The target was small ribosomal subunit protein bS6 from a Marinimicrobia bacterium.

Target sequence: MKYYETLYIVKSEFEDDRLNKIQAEVDTYAKKKGGKIVNSYVWGKRRLAYEVDKERYGTFLLLQYGTDNTFTDEFNDWFELHKSVLAYMTIRLDEMPEVKEIRSSTPTETKADSSVKTDQSEQTADVSL

Starting antibody Fv, numbered sequentially along each chain: VH: EVQLVESGGGLVQPGGSLRLSCAASGLTSIYYDARWVRQAPGKGLEWVSLINLLGTIGYADSVKGRFIISRHNSKNILYLQMNSLRAEDTAVYFCARWEIEYETEVWGQGTAVTVSA VL: DIQLTQSPSFLSASVGDRVTITCRASQGISDGLAWYQQKPGRAPKLLIYAASSLQSGVPSRFSGSGSGTVFTLTISSLQPEDFATYYCQQGKSEVQTFGQGTKLEIK

Predicted structure:
Amino acid sequence: MKYYETLYIVKSEFEDDRLNKIQAEVDTYAKKKGGKIVNSYVWGKRRLAYEVDKERYGTFLLLQYGTDNTFTDEFNDWFELHKSVLAYMTIRLDEMPEVKEIRSSTPTETKADSSVKTDQSEQTADVSL
Amino acid sequence: EVQLVESGGGLVQPGGSLRLSCAASGLTSIYYDARWVRQAPGKGLEWVSLINLLGTIGYADSVKGRFIISRHNSKNILYLQMNSLRAEDTAVYFCARWEIEYETEVWGQGTAVTVSA
Amino acid sequence: DIQLTQSPSFLSASVGDRVTITCRASQGISDGLAWYQQKPGRAPKLLIYAASSLQSGVPSRFSGSGSGTVFTLTISSLQPEDFATYYCQQGKSEVQTFGQGTKLEIK
Repeated sequence: MKYYETLYIVKSEFEDDRLNKIQAEVDTYAKKKGGKIVNSYVWGKRRLAYEVDKERYGTFLLLQYGTDNTFTDEFNDWFELHKSVLAYMTIRLDEMPEVKEIRSSTPTETKADSSVKTDQSEQTADVSL
Repeated sequence: EVQLVESGGGLVQPGGSLRLSCAASGLTSIYYDARWVRQAPGKGLEWVSLINLLGTIGYADSVKGRFIISRHNSKNILYLQMNSLRAEDTAVYFCARWEIEYETEVWGQGTAVTVSA
Repeated sequence: DIQLTQSPSFLSASVGDRVTITCRASQGISDGLAWYQQKPGRAPKLLIYAASSLQSGVPSRFSGSGSGTVFTLTISSLQPEDFATYYCQQGKSEVQTFGQGTKLEIK
């Protein structure tokens, strides 16, 4: 089993109900593709390096999951079409991450929404696995 | 609690090359935006280059085509490859990182580059 | 590119004084302005980001205000350790700019 971490960023204006819906949609897609979720949680509102789509802040979410059949390319394509996602990136983890305790996330697992934004590809950026 | 240390500075002749490194230690993460900022002796701060979390890169006009920023996520090292160096590139070069999780900016203490015949 | 002009370029003041430094951008940058302090031989230190947000660990006597094209840094009661050079910096896009600096010296 291989482990991955996906960061995705949504507009900071989204209230908790919409945020929970998006998170649930992302979690559901990952499970449907054979991902086994280890952690799914909101990091919170964070400053962007510079203005993106007129946003200076975004809400950052992390998803850590394992899978026997890598689907990360399909996940990226799905994120590209997700209208609520400003940006995303996925890295491979060396080992299973520690399970985190998340106190208020249960209702968000039932529904999600999706859209897409940027991709990676800068040749001078070094992303290692 | 992230600490940054630059290295790779020194004396070099015009037209030469140097590679600067910025090594991070402490509670590090791959989730950062990074940049290089230089300061010539007795002068103000000059932005040189940045690379954000997603790999977007920017350069100052004065270095575009000569300098290459890059980052190695697993080693937690930021690089600046400096080619075709000129006397006006003489400066102390600082690296700086915005640590997204901790919402803090960390600077190294700088590495000196002198371009002289 | 967006130009930043600081005023004054040089300021002489006494401990306990209230001082204000202005930064003007050549075009609108929303709240995308930061303020830095630098002492000789040291790396710059972030004081204020997003025009008015105080960085963790920075004394509350420092404050920032403004939006659009005009921004101010205020020190409400100068302390001996505040004598330094101050820079504004914008990062609206992937291209950044620093102001020319304001040197604050003891009177």

All structures and binding changes here were computed predictions, not measurements.

Round 1 tried VH I30A and I57L, and the model suggested that they left affinity for the target lower than before. In CDR-H1, Ile30 had rested against target Ile91, which the shorter alanine hardly reached. VH position 57, in CDR-H2, made no lasting contact with either side chain. The lost hydrophobic contact was a plausible cause, although the mutations were not tested separately. The starting design remained the parent.

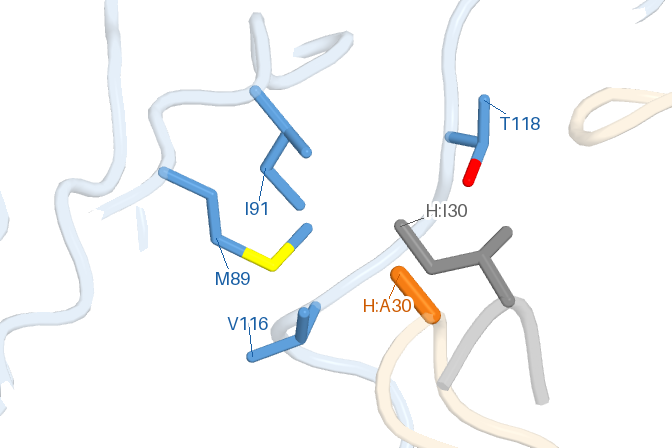
VH I30A near target Met89 and Ile91, with the old side chain gray, the new one orange and target residues blue. In every panel, a dashed line is a polar contact in that particular model; a bond that most other predictions lack is treated as absent in the text.

In round 2, VH I30V with VL G91D and K92Y seemed to leave predicted affinity higher. Valine, unlike alanine, preserved the contact with target Ile91. In CDR-L3, Asp91 kept the backbone hydrogen bond to target Arg56 and added salt bridges to target Arg47 and Arg56. VL Tyr92 retained a backbone pairing with target Glu51 while gaining packing and another hydrogen bond there. Placing an acid beside two arginines made chemical sense, but this round could not apportion the credit. All three mutations passed into the new parent.

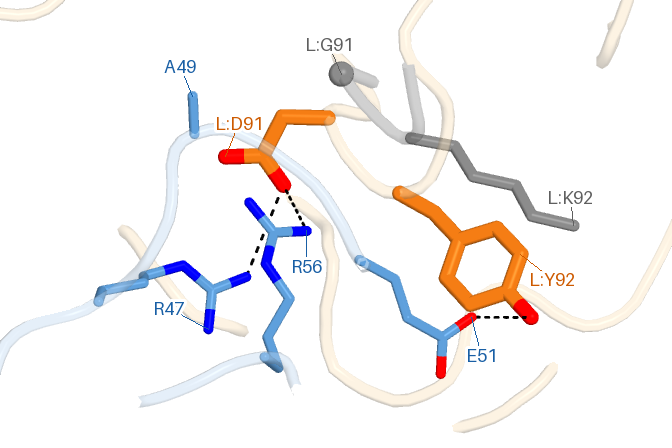
VL G91D and K92Y beside target Arg47, Glu51 and Arg56.

Round 3 introduced VH N52D and L53F in CDR-H2, and the predicted effect was favorable for binding. Asn52 had only grazed target Ala49 and Tyr50, whereas Asp52 hydrogen-bonded to that tyrosine. Phe53 kept the leucine's contacts with target Phe60 and Met89 and also reached Leu7 and Ile9. The larger ring probably covered this hydrophobic face of the target's strands more fully. Both mutations were carried forward.

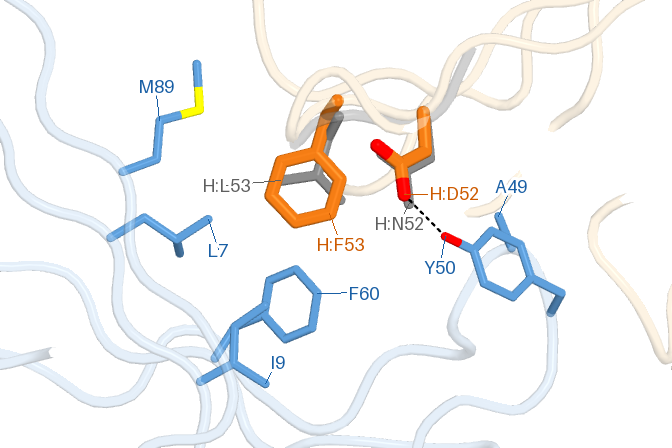
VH N52D and L53F among target Leu7, Ile9, Tyr50, Phe60 and Met89.

With VH F53S and VL D91L in round 4, the modelled association seemed to deteriorate sharply. The variant could not be placed reliably on the target, so only the old contacts offered clues. Serine removed the ring that had covered the hydrophobic strands, and leucine removed the charge that had paired with target Arg47 and Arg56. Either loss could have been costly, and the parent was kept.

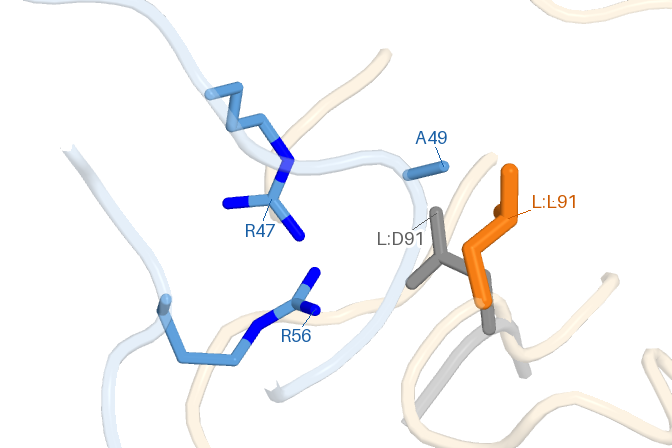
VL D91L with target Arg47, Ala49 and Arg56.

With VH Y31L and VL G32E installed in round 5, the antibody was predicted to be a far inferior binder. Again, no dependable complex emerged. In the parent, CDR-H1 Tyr31 had hydrogen-bonded to target Glu5 and lain against Leu7, Trp43 and Met89, a combined polar and aromatic role that leucine could not fill. CDR-L1 Gly32 had just brushed target Arg47 and Arg56, where glutamate may have lacked room despite its suitable charge. Neither mutation was retained.

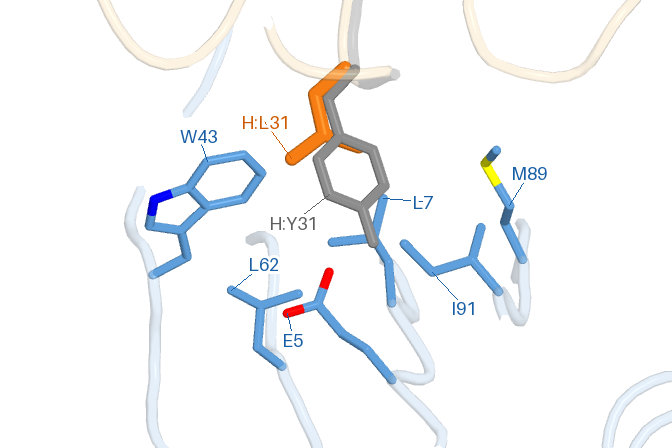
VH Y31L, laid onto the parent's pose, near target Glu5, Leu7, Trp43 and Met89.

Round 6 paired VH E101H with VL A50Q, and the model suggested that affinity ended up lower. In CDR-H3, His101 still leaned on target Trp43 and gained a hydrogen bond to it, but the backbone hydrogen bond to target Arg46 disappeared. In CDR-L2, Gln50 engaged target Tyr57 where alanine had touched Arg47. The binder shifted, and VL Asp31 lost its salt bridge to target Arg47. The new bonds apparently did not repay these losses, so the parent stayed.

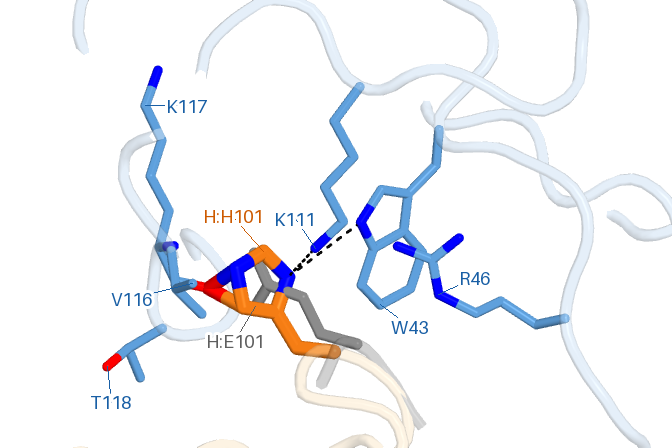
VH E101H near target Trp43 and Arg46, with the parent laid onto the new pose.

In round 7, VL V95T seemed to leave predicted affinity about where it was. Neither valine nor the similarly shaped threonine made a persistent target contact from this CDR-L3 position, so the added hydroxyl presumably had little to offer. The parent kept its valine.

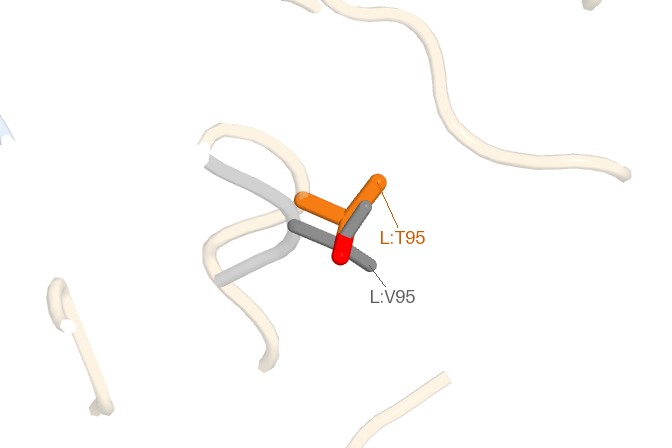
VL V95T, with no target residue close enough to be drawn.

For VH E103D in round 8, the computed effect was unfavorable for binding. Glu103 in CDR-H3 had lain against target Arg46, but aspartate, one methylene shorter, scarcely met it. The charge was unchanged, which suggested that reach mattered here. VH Ile100 gained a contact with target Trp43 as the binder moved, evidently too little to compensate, and the mutation was dropped.

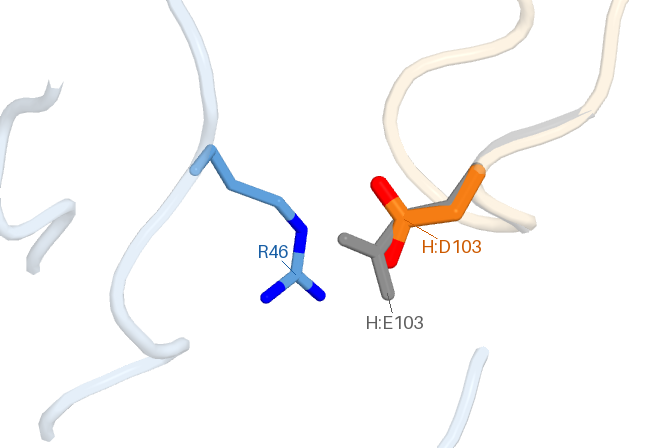
VH E103D beside target Arg46, with the parent superimposed on the new pose.

With VL Y49W and D91N in round 9, the predicted association seemed to weaken. The framework tryptophan met target Arg47 more fully than tyrosine had. Asn91 still hydrogen-bonded to target Arg56, but its neutral amide could form neither salt bridge. Target Arg47 also lost its contacts with VL Asp31 and Ala50. The missing charge was a likely contributor, though the tryptophan could have shared the blame. The parent was unchanged.

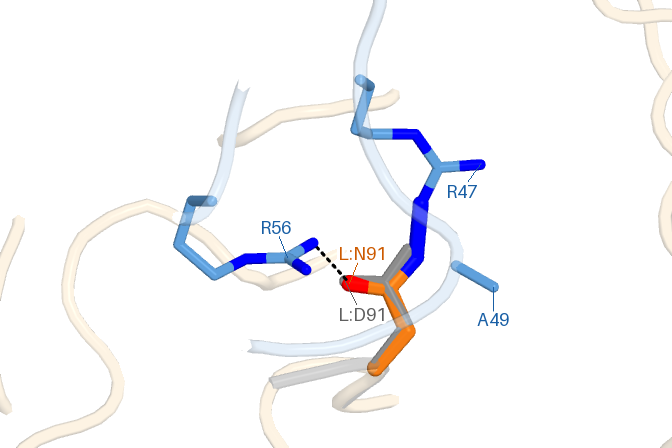
VL D91N near target Arg47 and Arg56, with the parent laid onto the new pose.

With VL Y92D installed in round 10, the antibody was expected to be a roughly equivalent binder. Aspartate gave up the ring's packing against target Glu51 and brought a like charge close to it, yet the backbone hydrogen bond between the two residues survived. The contacts did not explain why this unpromising pairing cost so little. Tyrosine stayed in the parent.

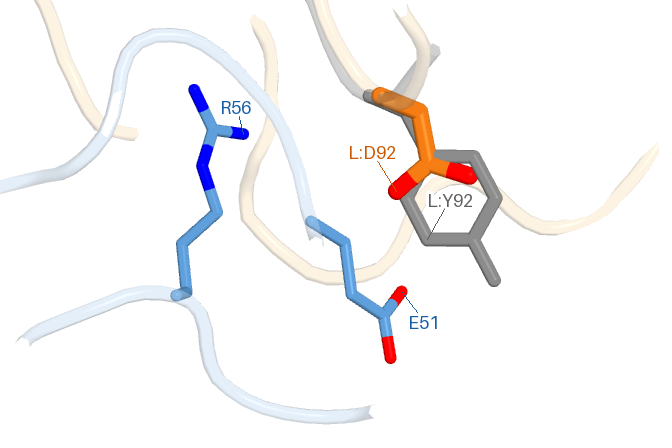
VL Y92D near target Glu51 and Arg56, with the parent superimposed on the new pose.

Round 11 tried VL S93G, and the model suggested that it left affinity higher than before. This CDR-L3 serine had only skimmed target Tyr50, and glycine made no stable contact, but the binder settled differently. VH Leu50 reached target Ala49, and VL Asp31 gained packing and a hydrogen bond with target Tyr57. In exchange, VH Asp52 lost its bond to target Tyr50, VH Phe53 left target Met89, and VL Ala50 left target Arg47. The benefit was probably indirect, perhaps arising from glycine's greater backbone freedom. This variant became the parent.

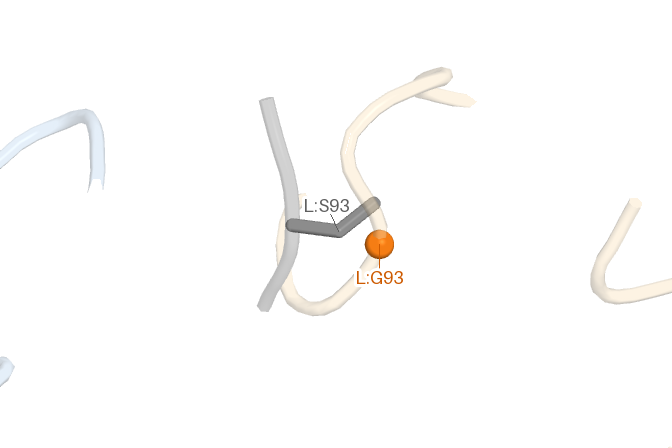
VL S93G, with the previous parent laid onto the new pose and no target residue near enough to be drawn.

In round 12, VH G26Y and F53Y seemed to leave predicted affinity much lower. Position 26 in CDR-H1 had no lasting target contact before or after. Tyr53 still met target Leu7, Ile9 and Phe60 but lost Leu48, and the previous round's new contacts with target Ala49 and Tyr57 vanished, although others formed. A hydroxyl may have suited the hydrophobic patch poorly, or replacing glycine may have strained CDR-H1. Both mutations were discarded.

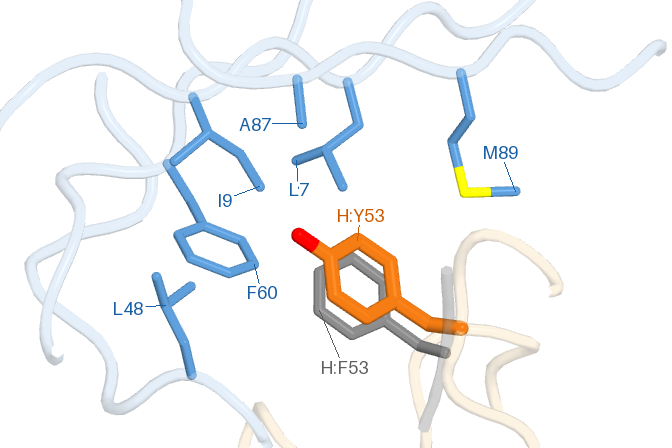
VH F53Y among target Leu7, Ile9, Leu48 and Phe60.

Round 13 introduced VL D91E, and the predicted effect was strongly unfavorable for binding. Glutamate kept the salt bridge to target Arg47 and the backbone hydrogen bond to Arg56, but lost the salt bridge to the latter. The shifted binder also gave up contacts with target Ala49, Tyr50 and Ala87 while gaining some with Glu51 and Met89. This single mutation implied that charge alone was insufficient and that aspartate's shorter length fitted the arginine pair. Aspartate was retained.

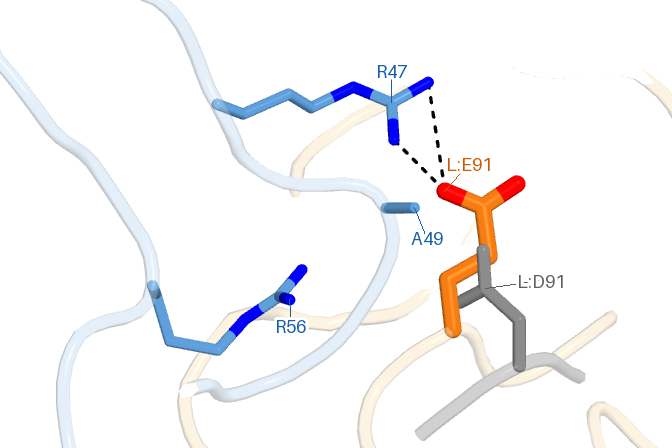
VL D91E beside target Arg47, Ala49 and Arg56.

With VL Y92T in round 14, the modelled association seemed to deteriorate. In this parent, tyrosine only grazed target Arg56, as did threonine, so local contacts explained little. Elsewhere, VL Glu94 lost its backbone hydrogen bond to target Tyr50, and packing was lost at target Ala49 and Tyr57. Since aspartate had been tolerated in an earlier parent, threonine's branching near the backbone may have mattered more than the missing ring. The parent stood.

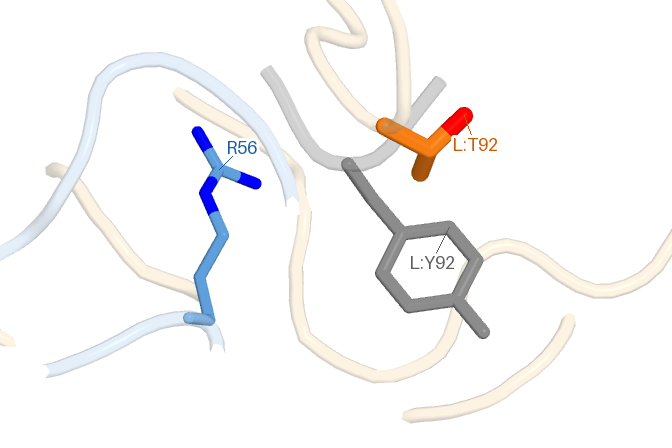
VL Y92T next to target Arg56.

With VH Y102Q installed in round 15, the antibody was predicted to bind about as well as the parent. Neither side chain engaged the target consistently, although its CDR-H3 neighbors did, which probably explained the tolerance. VH Asp52 came to rest against target Tyr50 without evident benefit, and the mutation was not adopted.

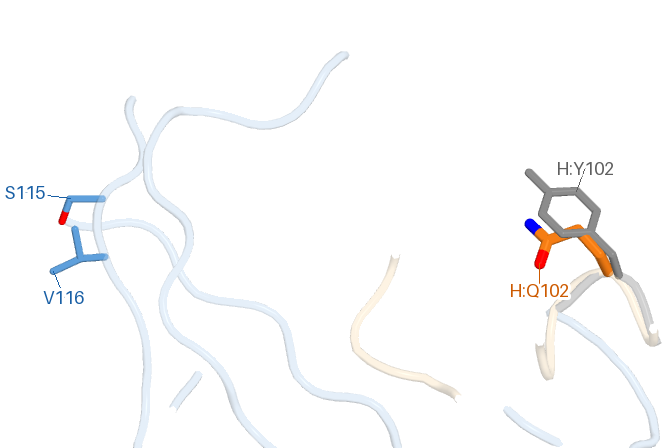
VH Y102Q with target Ser115 and Val116.

Round 16 tried VL D31F, and the model suggested that it left affinity lower than before. This CDR-L1 aspartate had formed a salt bridge with target Arg47 and had both touched and hydrogen-bonded to target Tyr57. Phenylalanine could supply neither polar interaction and found no steady contact of its own, which likely accounted for the decline. The parent was kept.

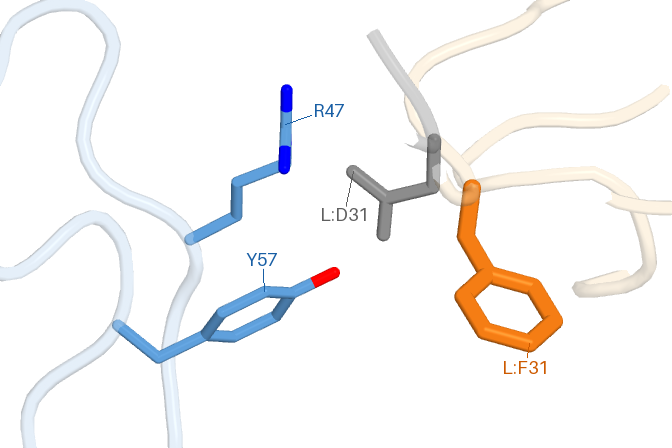
VL D31F near target Arg47 and Tyr57.

The best design overall came from round 11 and carried VH I30V, N52D and L53F with VL G91D, K92Y and S93G. It was predicted to bind far better than the starting antibody, and its interface was modelled with confidence.

Final design: VH: EVQLVESGGGLVQPGGSLRLSCAASGLTSVYYDARWVRQAPGKGLEWVSLIDFLGTIGYADSVKGRFIISRHNSKNILYLQMNSLRAEDTAVYFCARWEIEYETEVWGQGTAVTVSA VL: DIQLTQSPSFLSASVGDRVTITCRASQGISDGLAWYQQKPGRAPKLLIYAASSLQSGVPSRFSGSGSGTVFTLTISSLQPEDFATYYCQQDYGEVQTFGQGTKLEIK

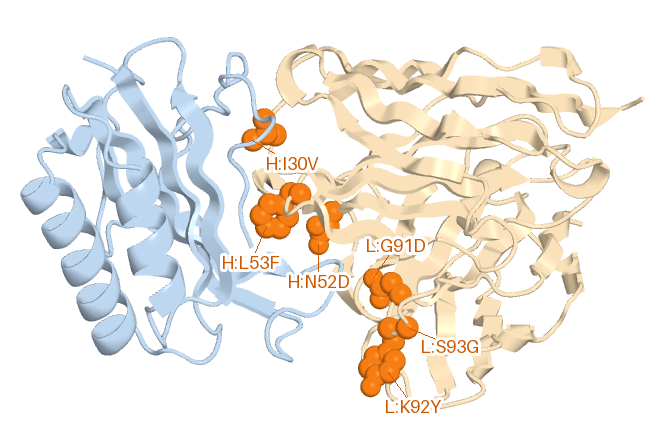
The whole final complex, with the target pale blue, the binder pale orange and side chains that differ from the start as orange spheres.

Taken together, the predictions favored aromatic VH side chains over the target's hydrophobic strands. VH Tyr31 covered target Leu7, Trp43, Leu62 and Met89 while hydrogen-bonding to Glu5, and VH Phe53 covered target Leu7, Ile9, Phe60 and the loop residue Leu48. VH Ile100 and Glu101 held target Arg46 through backbone hydrogen bonds, and VH position 103 needed glutamate's length to lie against the same arginine.

From VL, the predictions favored short acidic side chains: Asp91 for target Arg47 and Arg56, and Asp31 for target Arg47 and Tyr57. Glycine at VL position 93 helped without a contact of its own, while VL position 95 and VH position 102 tolerated the substitutions tried.

The clearest things to avoid, on these predictions, were lengthening VL Asp91, shortening VH Glu103, replacing VL Asp31 with a hydrophobic ring and putting threonine at VL position 92. With less certainty, because the mutations came in pairs, the predictions also favored keeping the charge at VL position 91, more bulk than alanine at VH position 30, tyrosine at VH position 31 and a nonpolar ring at VH position 53.